Reshaping a minibinder against a beta-glucanase

The target is a beta-glucanase from Gammaproteobacteria: MNKILTFFATALLAIGCSSTLSPQAPATQAPAVLDYGDHTSQTLTTNAWKALIAGNYEHAIKYTEKCAELYEDRARAMQASLKAKAHIDKVHDYWALNDVGTSYFIKGEALTKLGKKNEAVAAYKVVRDELFYAQAWDPKGWFWSPADAAYPKINALSGDF

The starting binder has 65 residues: QDPEDLDNDPEARFTRQRPMMAFLYFQRLAELDPDDPEERAAVEKVFKKAMKKFDKAMEKWLAKQ

Co-folded model of the target and the binder:
């Protein structure tokens, strides 16, 4: 209950308390054809979240990769234009940065679930080190930092002592 | 339709996010013990607060047009 209100952890809530304690549902090899919808960065990241929550980790990765394919150059330009995270009044001006950064975080989550630790660390490091002004919208009503969320994820996967 | 016009439209982004709130709520409800009405009431209270924060953030953002 208090966990729901202390978000940073909203992506963790969506992936769940079950991610560390339960066996993963076996990844079903999905057909190669995915519905990318209207190809907006918002739709791609939303579909990545839904796939991740449903345990469709390969689909989640494909959605995040499509988002980066279409929007990463724009996202990097937006990152370079900022000296700090944008204020809430301007946060949507940085839609590509926000969605691509979020997509790299989701990719890290999905790769972790698939047991691909080195690839998961690599995905998390993109948002932590290169897209660190990204702000993700939590549908519960606030923005959070995928870069800040990536730090403990990387530390857990790297076994850094 | 140009995807950038939708991605760069804050009202469209907020409107398209509301169904995700419903998705998360129903996923949380499915995890609950059906014989525990207090837990269900607590989850509903959290969801109502989240929707209120979402609507306030949307109103604040749209007021800056």
């Amino acid at each position: 209950m208090n966990k729901i209100l202390t978000f940073f952890a909203t992506a963790l809530l969506a992936i769940g308390c079950s991610s560390t304690l339960s066996p993963q549902a076996p990844a079903t090899q999905a057909p190669a054809v995915l519905d990318y919808g209207d190809h907006t960065s918002q739709t791609l990241t939303t579909n990545a979240w839904k796939a991740l929550i449903a345990g469709n980790y390969e689909h989640a990765i494909k959605y995040t990769e499509k988002c980066a394919e279409l929007y990463e150059d724009r996202a990097r330009a937006m990152q370079a234009s900022l000296k700090a995270k944008a204020h809430i009044d301007k946060v949507h001006d940085y839609w590509a940065l926000n969605d691509v950064g979020t997509s790299y975080f989701i990719k890290g989550e999905a790769l972790t679930k698939l047991g691909k630790k080195n690839e998961a660390v690599a995905a998390y490091k993109v948002v932590r080190d290169e897209l660190f002004y990204a702000q993700a919208w939590d549908p519960k009503g606030w923005f959070w930092s995928p870069a800040d969320a990536a730090y403990p994820k990387i530390n857990a996967l790297s076994g850094d002592f | 339709q140009d995807p950038e016009d939708l991605d760069n439209d804050p009202e469209a982004r907020f409107t398209r996010q509301r169904p995700m709130m419903a998705f998360l709520y129903f996923q949380r409800l499915a995890e609950l013990d059906p014989d525990d009405p207090e837990e269900r009431a607590a989850v509903e209270k959290v969801f109502k607060k989240a929707m209120k924060k979402f609507d306030k953030a949307m109103e604040k953002w749209l007021a800056k047009q």

The binder's first helix lies against the target's Thr40, Arg74 and Trp95. Its second runs past Gln42 toward Trp49, Lys50 and Ile53, and its third meets Asp89, His92 and Trp137. All structures and outcomes here are computed predictions, with nothing measured at the bench.

Each step is compared with the reference, the best design so far. Substituted residues always belong to the binder, and the partners they touch belong to the target.

What does D7E/Q27M/F54P do? Asp7 hydrogen-bonds to Ser41 and the Gln42 backbone, Gln27 touches Ile53, and Phe54 rests on Trp137.

Result: The modelled interaction gets weaker, with no reliable placement of the binder. Proline may disrupt the third helix, or the longer glutamate may miss aspartate's hydrogen bonds.

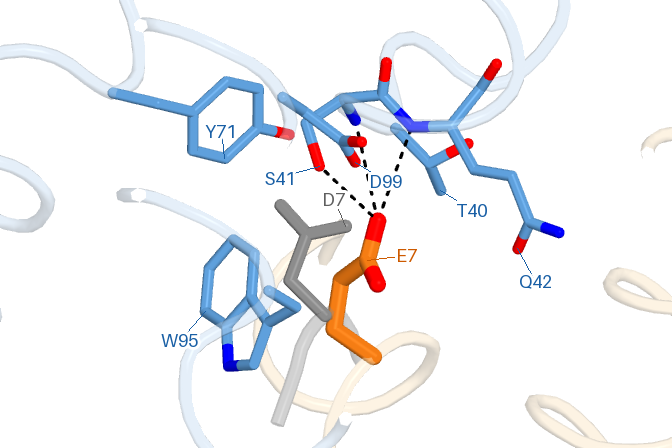
D7E near the target's Ser41, Gln42 and Trp95, with the old side chain gray, the new one orange and target residues blue. The close-ups each come from a single predicted structure, whose polar contacts are dashed; only those that persist from model to model count as bonds in the text.

How does P3E/A12S fare? Pro3 sits against His39 and Thr40, while Ala12 only grazes Gln42.

Result: This is a poorer predicted binder, and its position is uncertain. Trading proline's compact ring for a flexible acid near the target's Asp38 could be the cost, but serine may contribute.

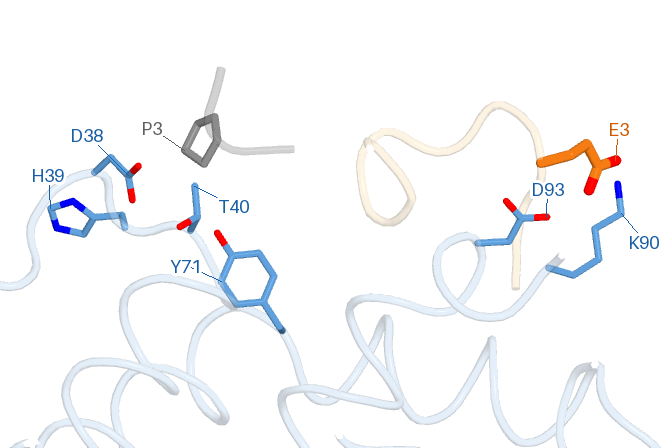
P3E overlaid on the reference pose, beside the target's Asp38, His39 and Thr40.

What happens with M20F? Met20 lies on Thr46, Trp49 and Lys50.

Result: The substitution is predicted to improve binding and joins the reference. Phe20 keeps those partners and adds the target's Phe8 as the pose shifts, while the binder's Phe23 leaves Ile53. A stiffer hydrophobic side chain probably fits this patch better than flexible methionine.

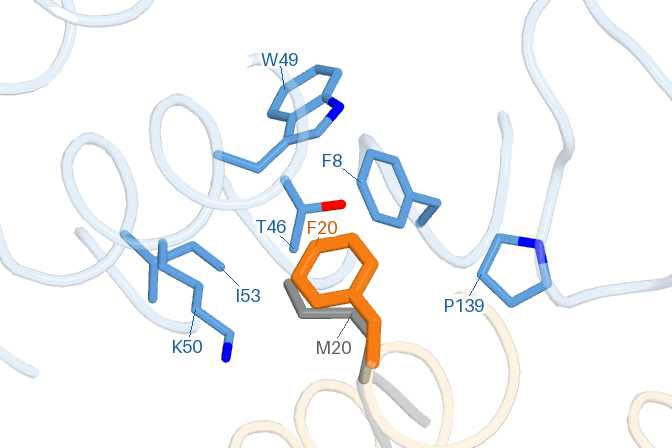
M20F among the target's Phe8, Thr46, Trp49 and Lys50.

What about R13L? Arg13 forms a salt bridge with Asp99, lies against Gln42 and hydrogen-bonds to it through the backbone.

Result: Predicted binding falls sharply, and no dependable pose emerges. Leucine has neither the charge nor the reach to pair with Asp99, which suggests that this salt bridge anchors the binder.

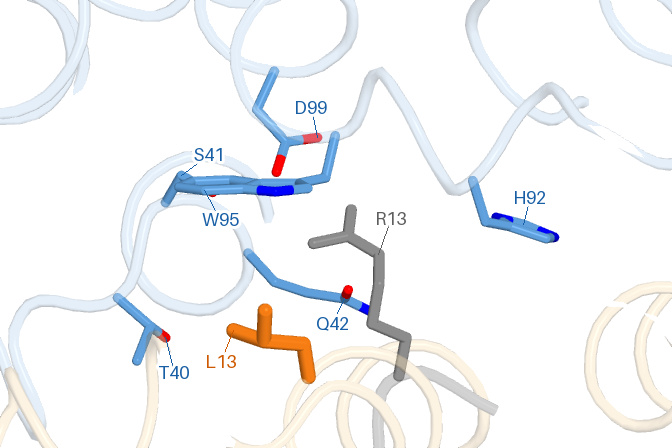
R13L near the target's Gln42, Trp95 and Asp99.

Where does P3E/E4Y/E31A lead? Pro3 contacts His39 and Thr40, Glu4 pairs with Arg74 and touches Trp95, and Glu31 brushes Ser18.

Result: The modelled interaction gets much weaker, leaving the binder without a clear position. Pro3 is again replaced, making it a suspect, though tyrosine also gives up the salt bridge to Arg74.

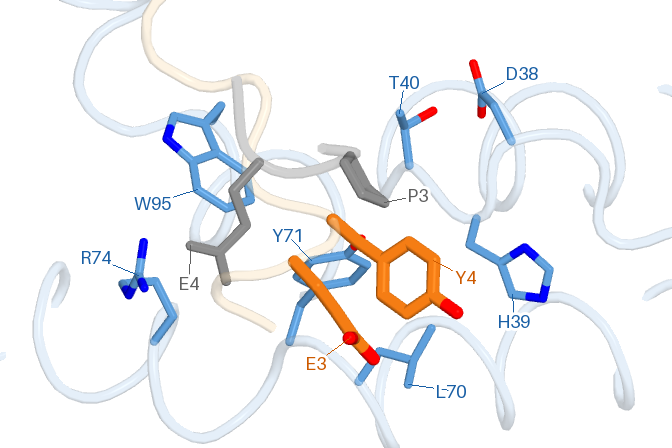
P3E/E4Y overlaid on the reference pose, near the target's His39, Thr40, Arg74 and Trp95.

How does A12I/L24M compare? Ala12 is at the edge of Gln42, and Leu24 now lies on Phe8 and Leu12.

Result: The pair makes a better predicted binder, and both substitutions are kept. Met24 meets Ile53, while Ile12 still only skims Gln42. The binder's Lys53 gains Trp137, and its Arg16 loses a hydrogen bond to Gln42. Repacking may help, but neither substitution can be credited alone.

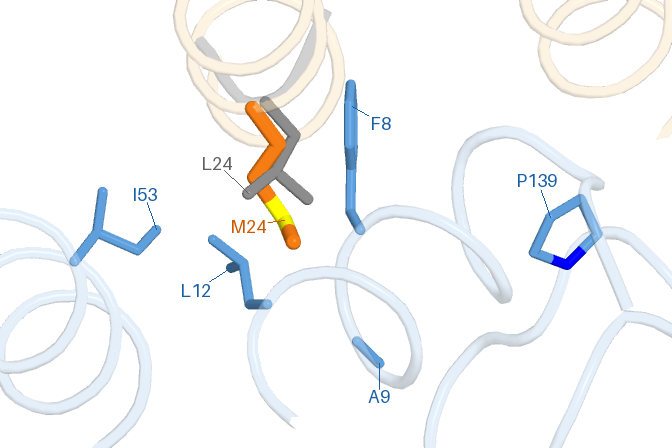
L24M with the target's Phe8, Leu12, Ile53 and Pro139.

What comes of P3A/N8F/F20Y? Pro3 touches His39 and Thr40, Asn8 touches Trp95, and Phe20 covers Thr46, Trp49 and Lys50.

Result: The combination is predicted to impair binding severely, with no trustworthy pose. Losing proline, adding bulk beside Trp95 or pushing a hydroxyl into a hydrophobic patch could each be responsible.

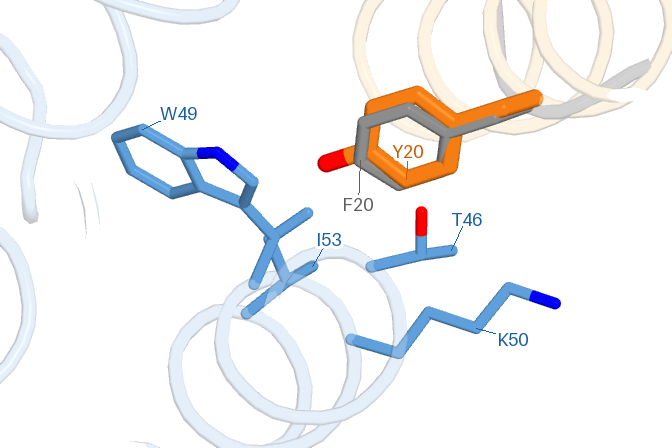
F20Y overlaid on the reference pose, by the target's Thr46, Trp49 and Lys50.

What is the effect of M21V? In the reference, Met21 leans on Trp137.

Result: The variant is a far poorer predicted binder. Val21 touches both Trp137 and Pro139, but the binder's Asn8 loses Trp95 and its Lys53 loses Trp137. Short, branched valine is less comfortable in a helix and may change how the binder sits.

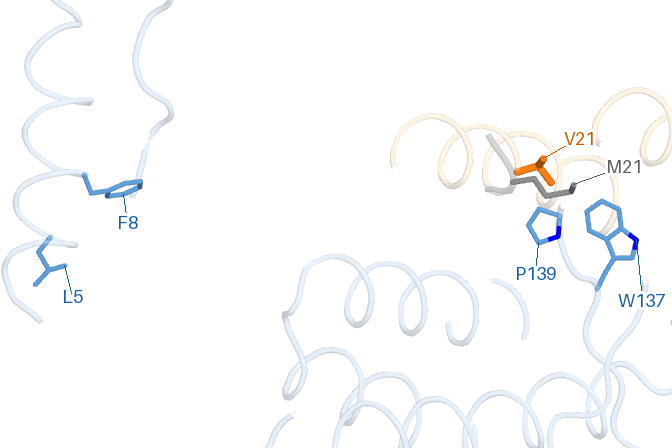
M21V beside the target's Trp137 and Pro139.

How does N8R/Q17E/W61Y turn out? Asn8 contacts Trp95, Gln17 lightly touches Gln42 and Trp137, and Trp61 lies along Asp89, Lys90 and His92.

Result: The modelled interaction gets much stronger, and this becomes the reference. Arg8 stays on Trp95, and Glu17 settles against Trp137. Tyr61 adds Ile88 and a hydrogen bond to the His92 backbone, while the binder's Gln65 bonds to the Asp89 backbone. Tyrosine's ring and hydroxyl plausibly suit this loop, though the gain belongs to the whole set.

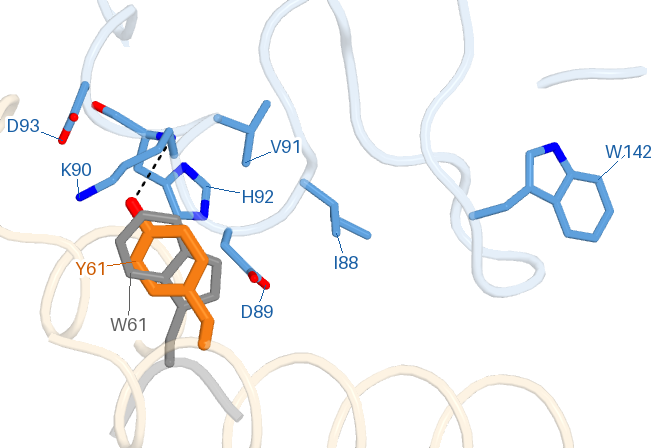
W61Y against the target's Ile88, Asp89, Lys90 and His92.

What does E4P/L6K/A50T bring? Glu4 pairs with Arg74 and touches Tyr71 and Trp95, Leu6 rests on Thr40, and Ala50 meets Lys140.

Result: Predicted binding is much weaker, and the binder's placement is unresolved. Proline may distort the first helix, lysine may fit poorly on Thr40, or threonine may crowd Lys140.

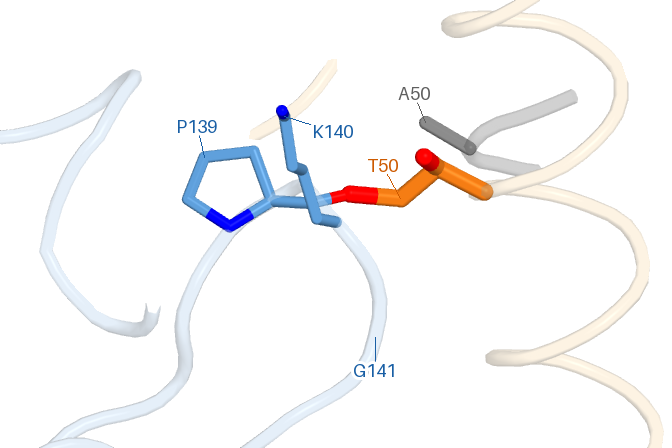
A50T next to the target's Pro139, Lys140 and Gly141.

What follows from F23W/Y61W? Phe23 touches Lys50, while Tyr61 spans Ile88, Asp89, Lys90 and His92 and bonds to the His92 backbone.

Result: This is a much poorer predicted binder. Trp23 keeps Lys50 and adds Ile53, but Trp61 loses Ile88, Lys90 and the hydrogen bond. Those losses point toward position 61, although the extra bulk at 23 is not tested separately.

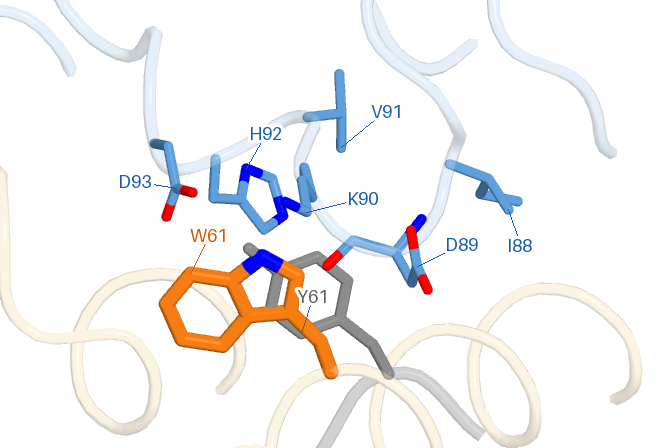
Y61W beside the target's Ile88, Asp89, Lys90 and His92.

What does A57H change? The small Ala57 touches only Trp137.

Result: Binding is predicted to improve, and His57 is carried forward. It contacts Ile88, Trp137 and Phe143 and hydrogen-bonds to His92. The ring appears to fill space that alanine leaves empty, outweighing the contacts that the binder's Pro10 and Arg13 lose with His92, and its Met21 with Trp137.

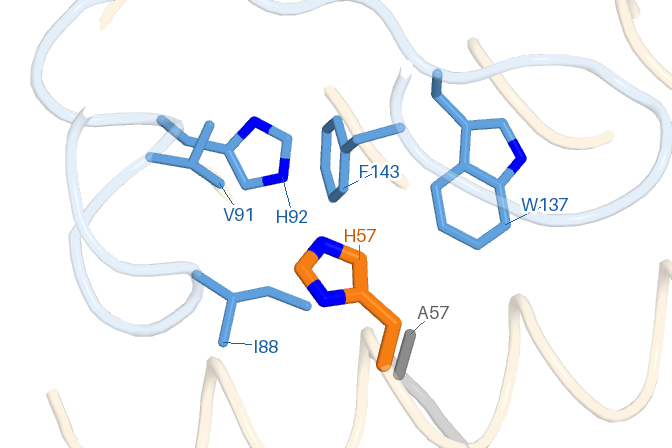
A57H among the target's Ile88, His92, Trp137 and Phe143.

How does F23Y behave? The ring of Phe23 lies against Lys50.

Result: Predicted binding is essentially unchanged, so the reference stands. Tyr23 makes the same contact, and its hydroxyl apparently finds no useful partner.

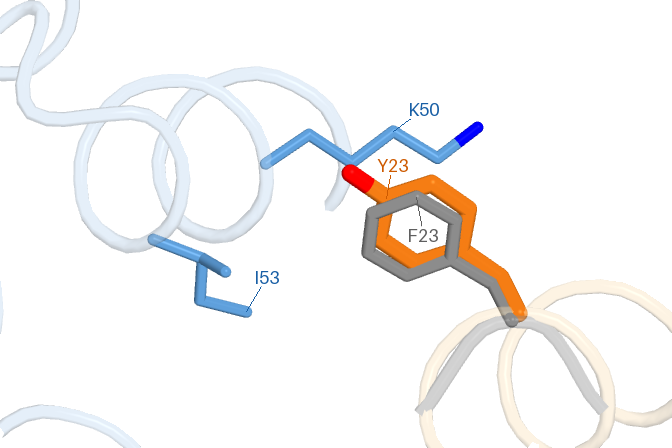
F23Y near the target's Lys50 and Ile53.

And M24F/A50G? Met24 contacts Ile53 and Pro139, and Ala50 sits against Lys140.

Result: The modelled interaction stays about level, and neither substitution is kept. Phe24 holds the same partners, while Gly50 merely brushes Trp137 and the stretch from Pro139 to Gly141. Both positions seem tolerant, unless the effects cancel.

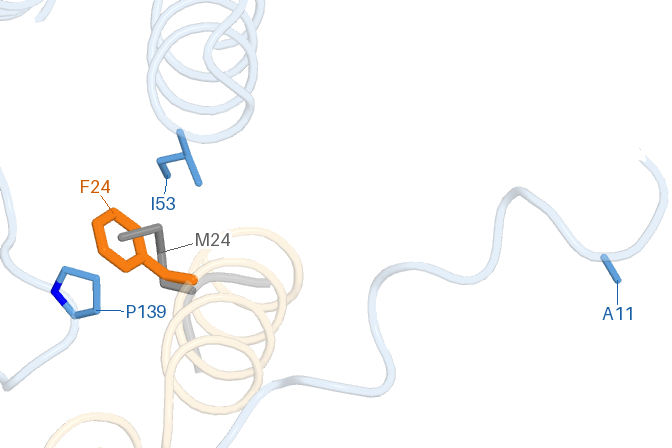
M24F by the target's Ile53 and Pro139.

What happens under R8G/H57Q? Arg8 lies on Trp95, close to the like-charged Arg74. His57 contacts Ile88, Trp137 and Phe143 and bonds to His92.

Result: The pair is predicted to impair binding heavily. Gly8 scarcely reaches Trp95, and Gln57 keeps only Ile88, bonding to its backbone. The binder's Tyr61 and Gln65 also lose their hydrogen bonds to the target backbone. Reduced packing at either site could explain the drop.

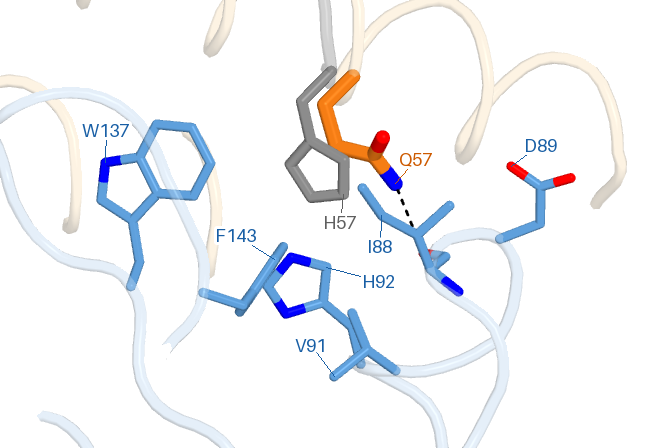
H57Q with the target's Ile88, His92, Trp137 and Phe143.

How does E4M/M24I perform? Glu4 bridges to Arg74 and touches Trp95, while Met24 lies on Ile53 and Pro139.

Result: Predicted binding hardly moves, and the reference is retained. Met4 rests on Arg74 and Trp95, and Ile24 trades Ile53 for Phe7 and Phe8. The Arg74 salt bridge therefore looks replaceable, at least in this pairing.

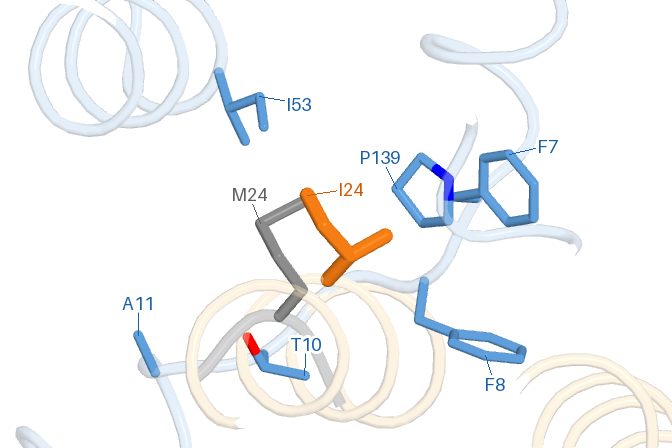
M24I near the target's Phe7, Phe8, Ile53 and Pro139.

What does F20L do? Phe20 covers Thr46, Trp49 and Lys50.

Result: The variant is about as good a predicted binder, and Phe20 stays. Leu20 gives up Lys50, but the binder's Phe23 gains Ile53 and its Met24 gains Trp49. With neighbors apparently compensating, the patch seems to accept a hydrophobic side chain without a ring.

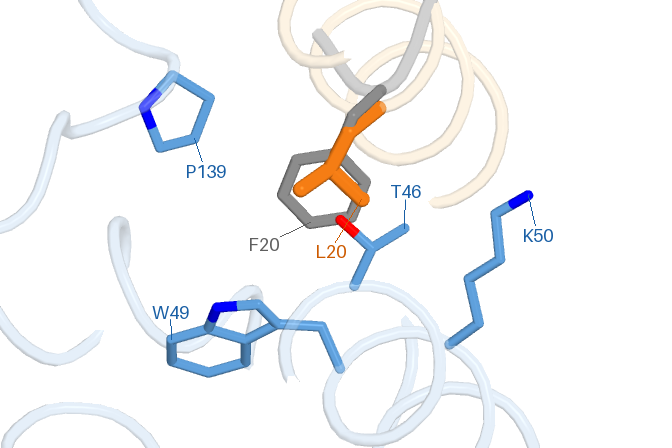
F20L against the target's Thr46, Trp49 and Lys50.

What is the outcome of Y61K? Tyr61 lies across Asp89, Lys90 and His92 and bonds to the His92 backbone.

Result: The modelled interaction gets far weaker. Lys61 makes only a hydrogen bond to the Asp89 backbone, and the binder's His57 loses Phe143 and its Glu17 loses Trp137. A flexible positive side chain seems a poor replacement for the ring, even beside an aspartate.

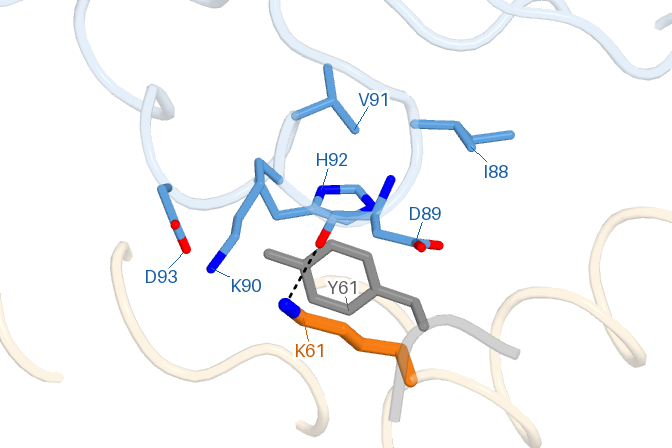
Y61K near the target's Asp89, Lys90 and His92.

Where does H57Q/K64Q land? His57 sits among Ile88, Trp137 and Phe143 and bonds to His92, while Lys64 forms a salt bridge with Asp89.

Result: Predicted binding drops steeply. Gln57 keeps Ile88, Phe143 and the His92 bond but loses Trp137. Gln64 gives up the salt bridge, which the binder's Lys60 takes over, and its Tyr61 and Gln65 again lose their hydrogen bonds. Both variants carrying H57Q share that pattern, suggesting that the histidine ring helps seat this helix, though neither isolates it.

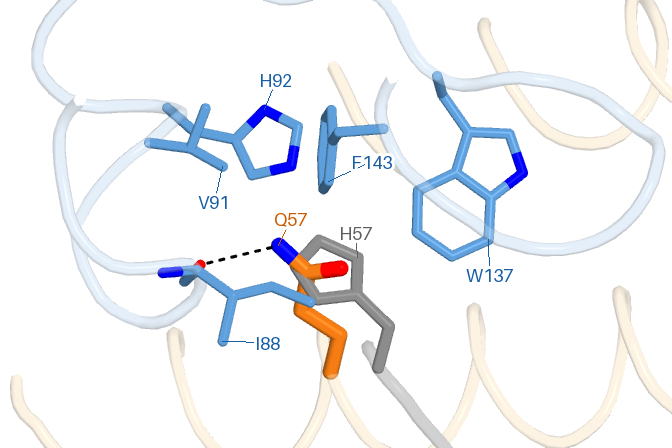
H57Q amid the target's Ile88, His92, Trp137 and Phe143.

The best design overall carries N8R/A12I/Q17E/M20F/L24M/A57H/W61Y. It is a far better predicted binder than the start, with a confidently modelled interface: QDPEDLDRDPEIRFTRERPFMAFMYFQRLAELDPDDPEERAAVEKVFKKAMKKFDKHMEKYLAKQ

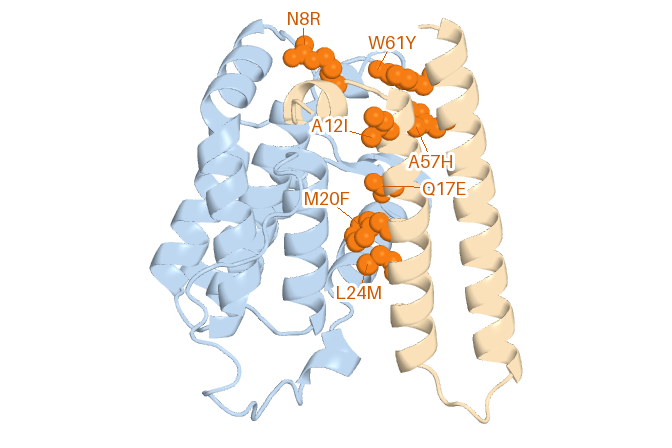
The final complex, target pale blue and binder pale orange, with side chains that differ from the start as orange spheres.

On the third helix, the predictions favor rings that can also hydrogen-bond: His57 among the target's Ile88, His92, Trp137 and Phe143, and Tyr61 along its Asp89 to His92 stretch. Lysine at 61 is strongly disfavored. Tryptophan there and glutamine at 57 also look unfavorable, though each changes alongside other substitutions.

On the second helix, they favor Arg13 facing the target's Asp99, phenylalanine or leucine at 20 over its Thr46 and Trp49, and methionine at 21 near its Trp137 and Pro139. Leucine at 13 and valine at 21 are the ones to avoid. There is more freedom at 23, which takes phenylalanine or tyrosine, and at 24, which seems to accept several hydrophobic side chains.

With less certainty, the predictions favor keeping the binder's Pro3 and Asp7 against the target's His39 to Gln42 stretch, Arg8 on Trp95 and Lys64 paired with Asp89. They also argue against adding prolines within the helices.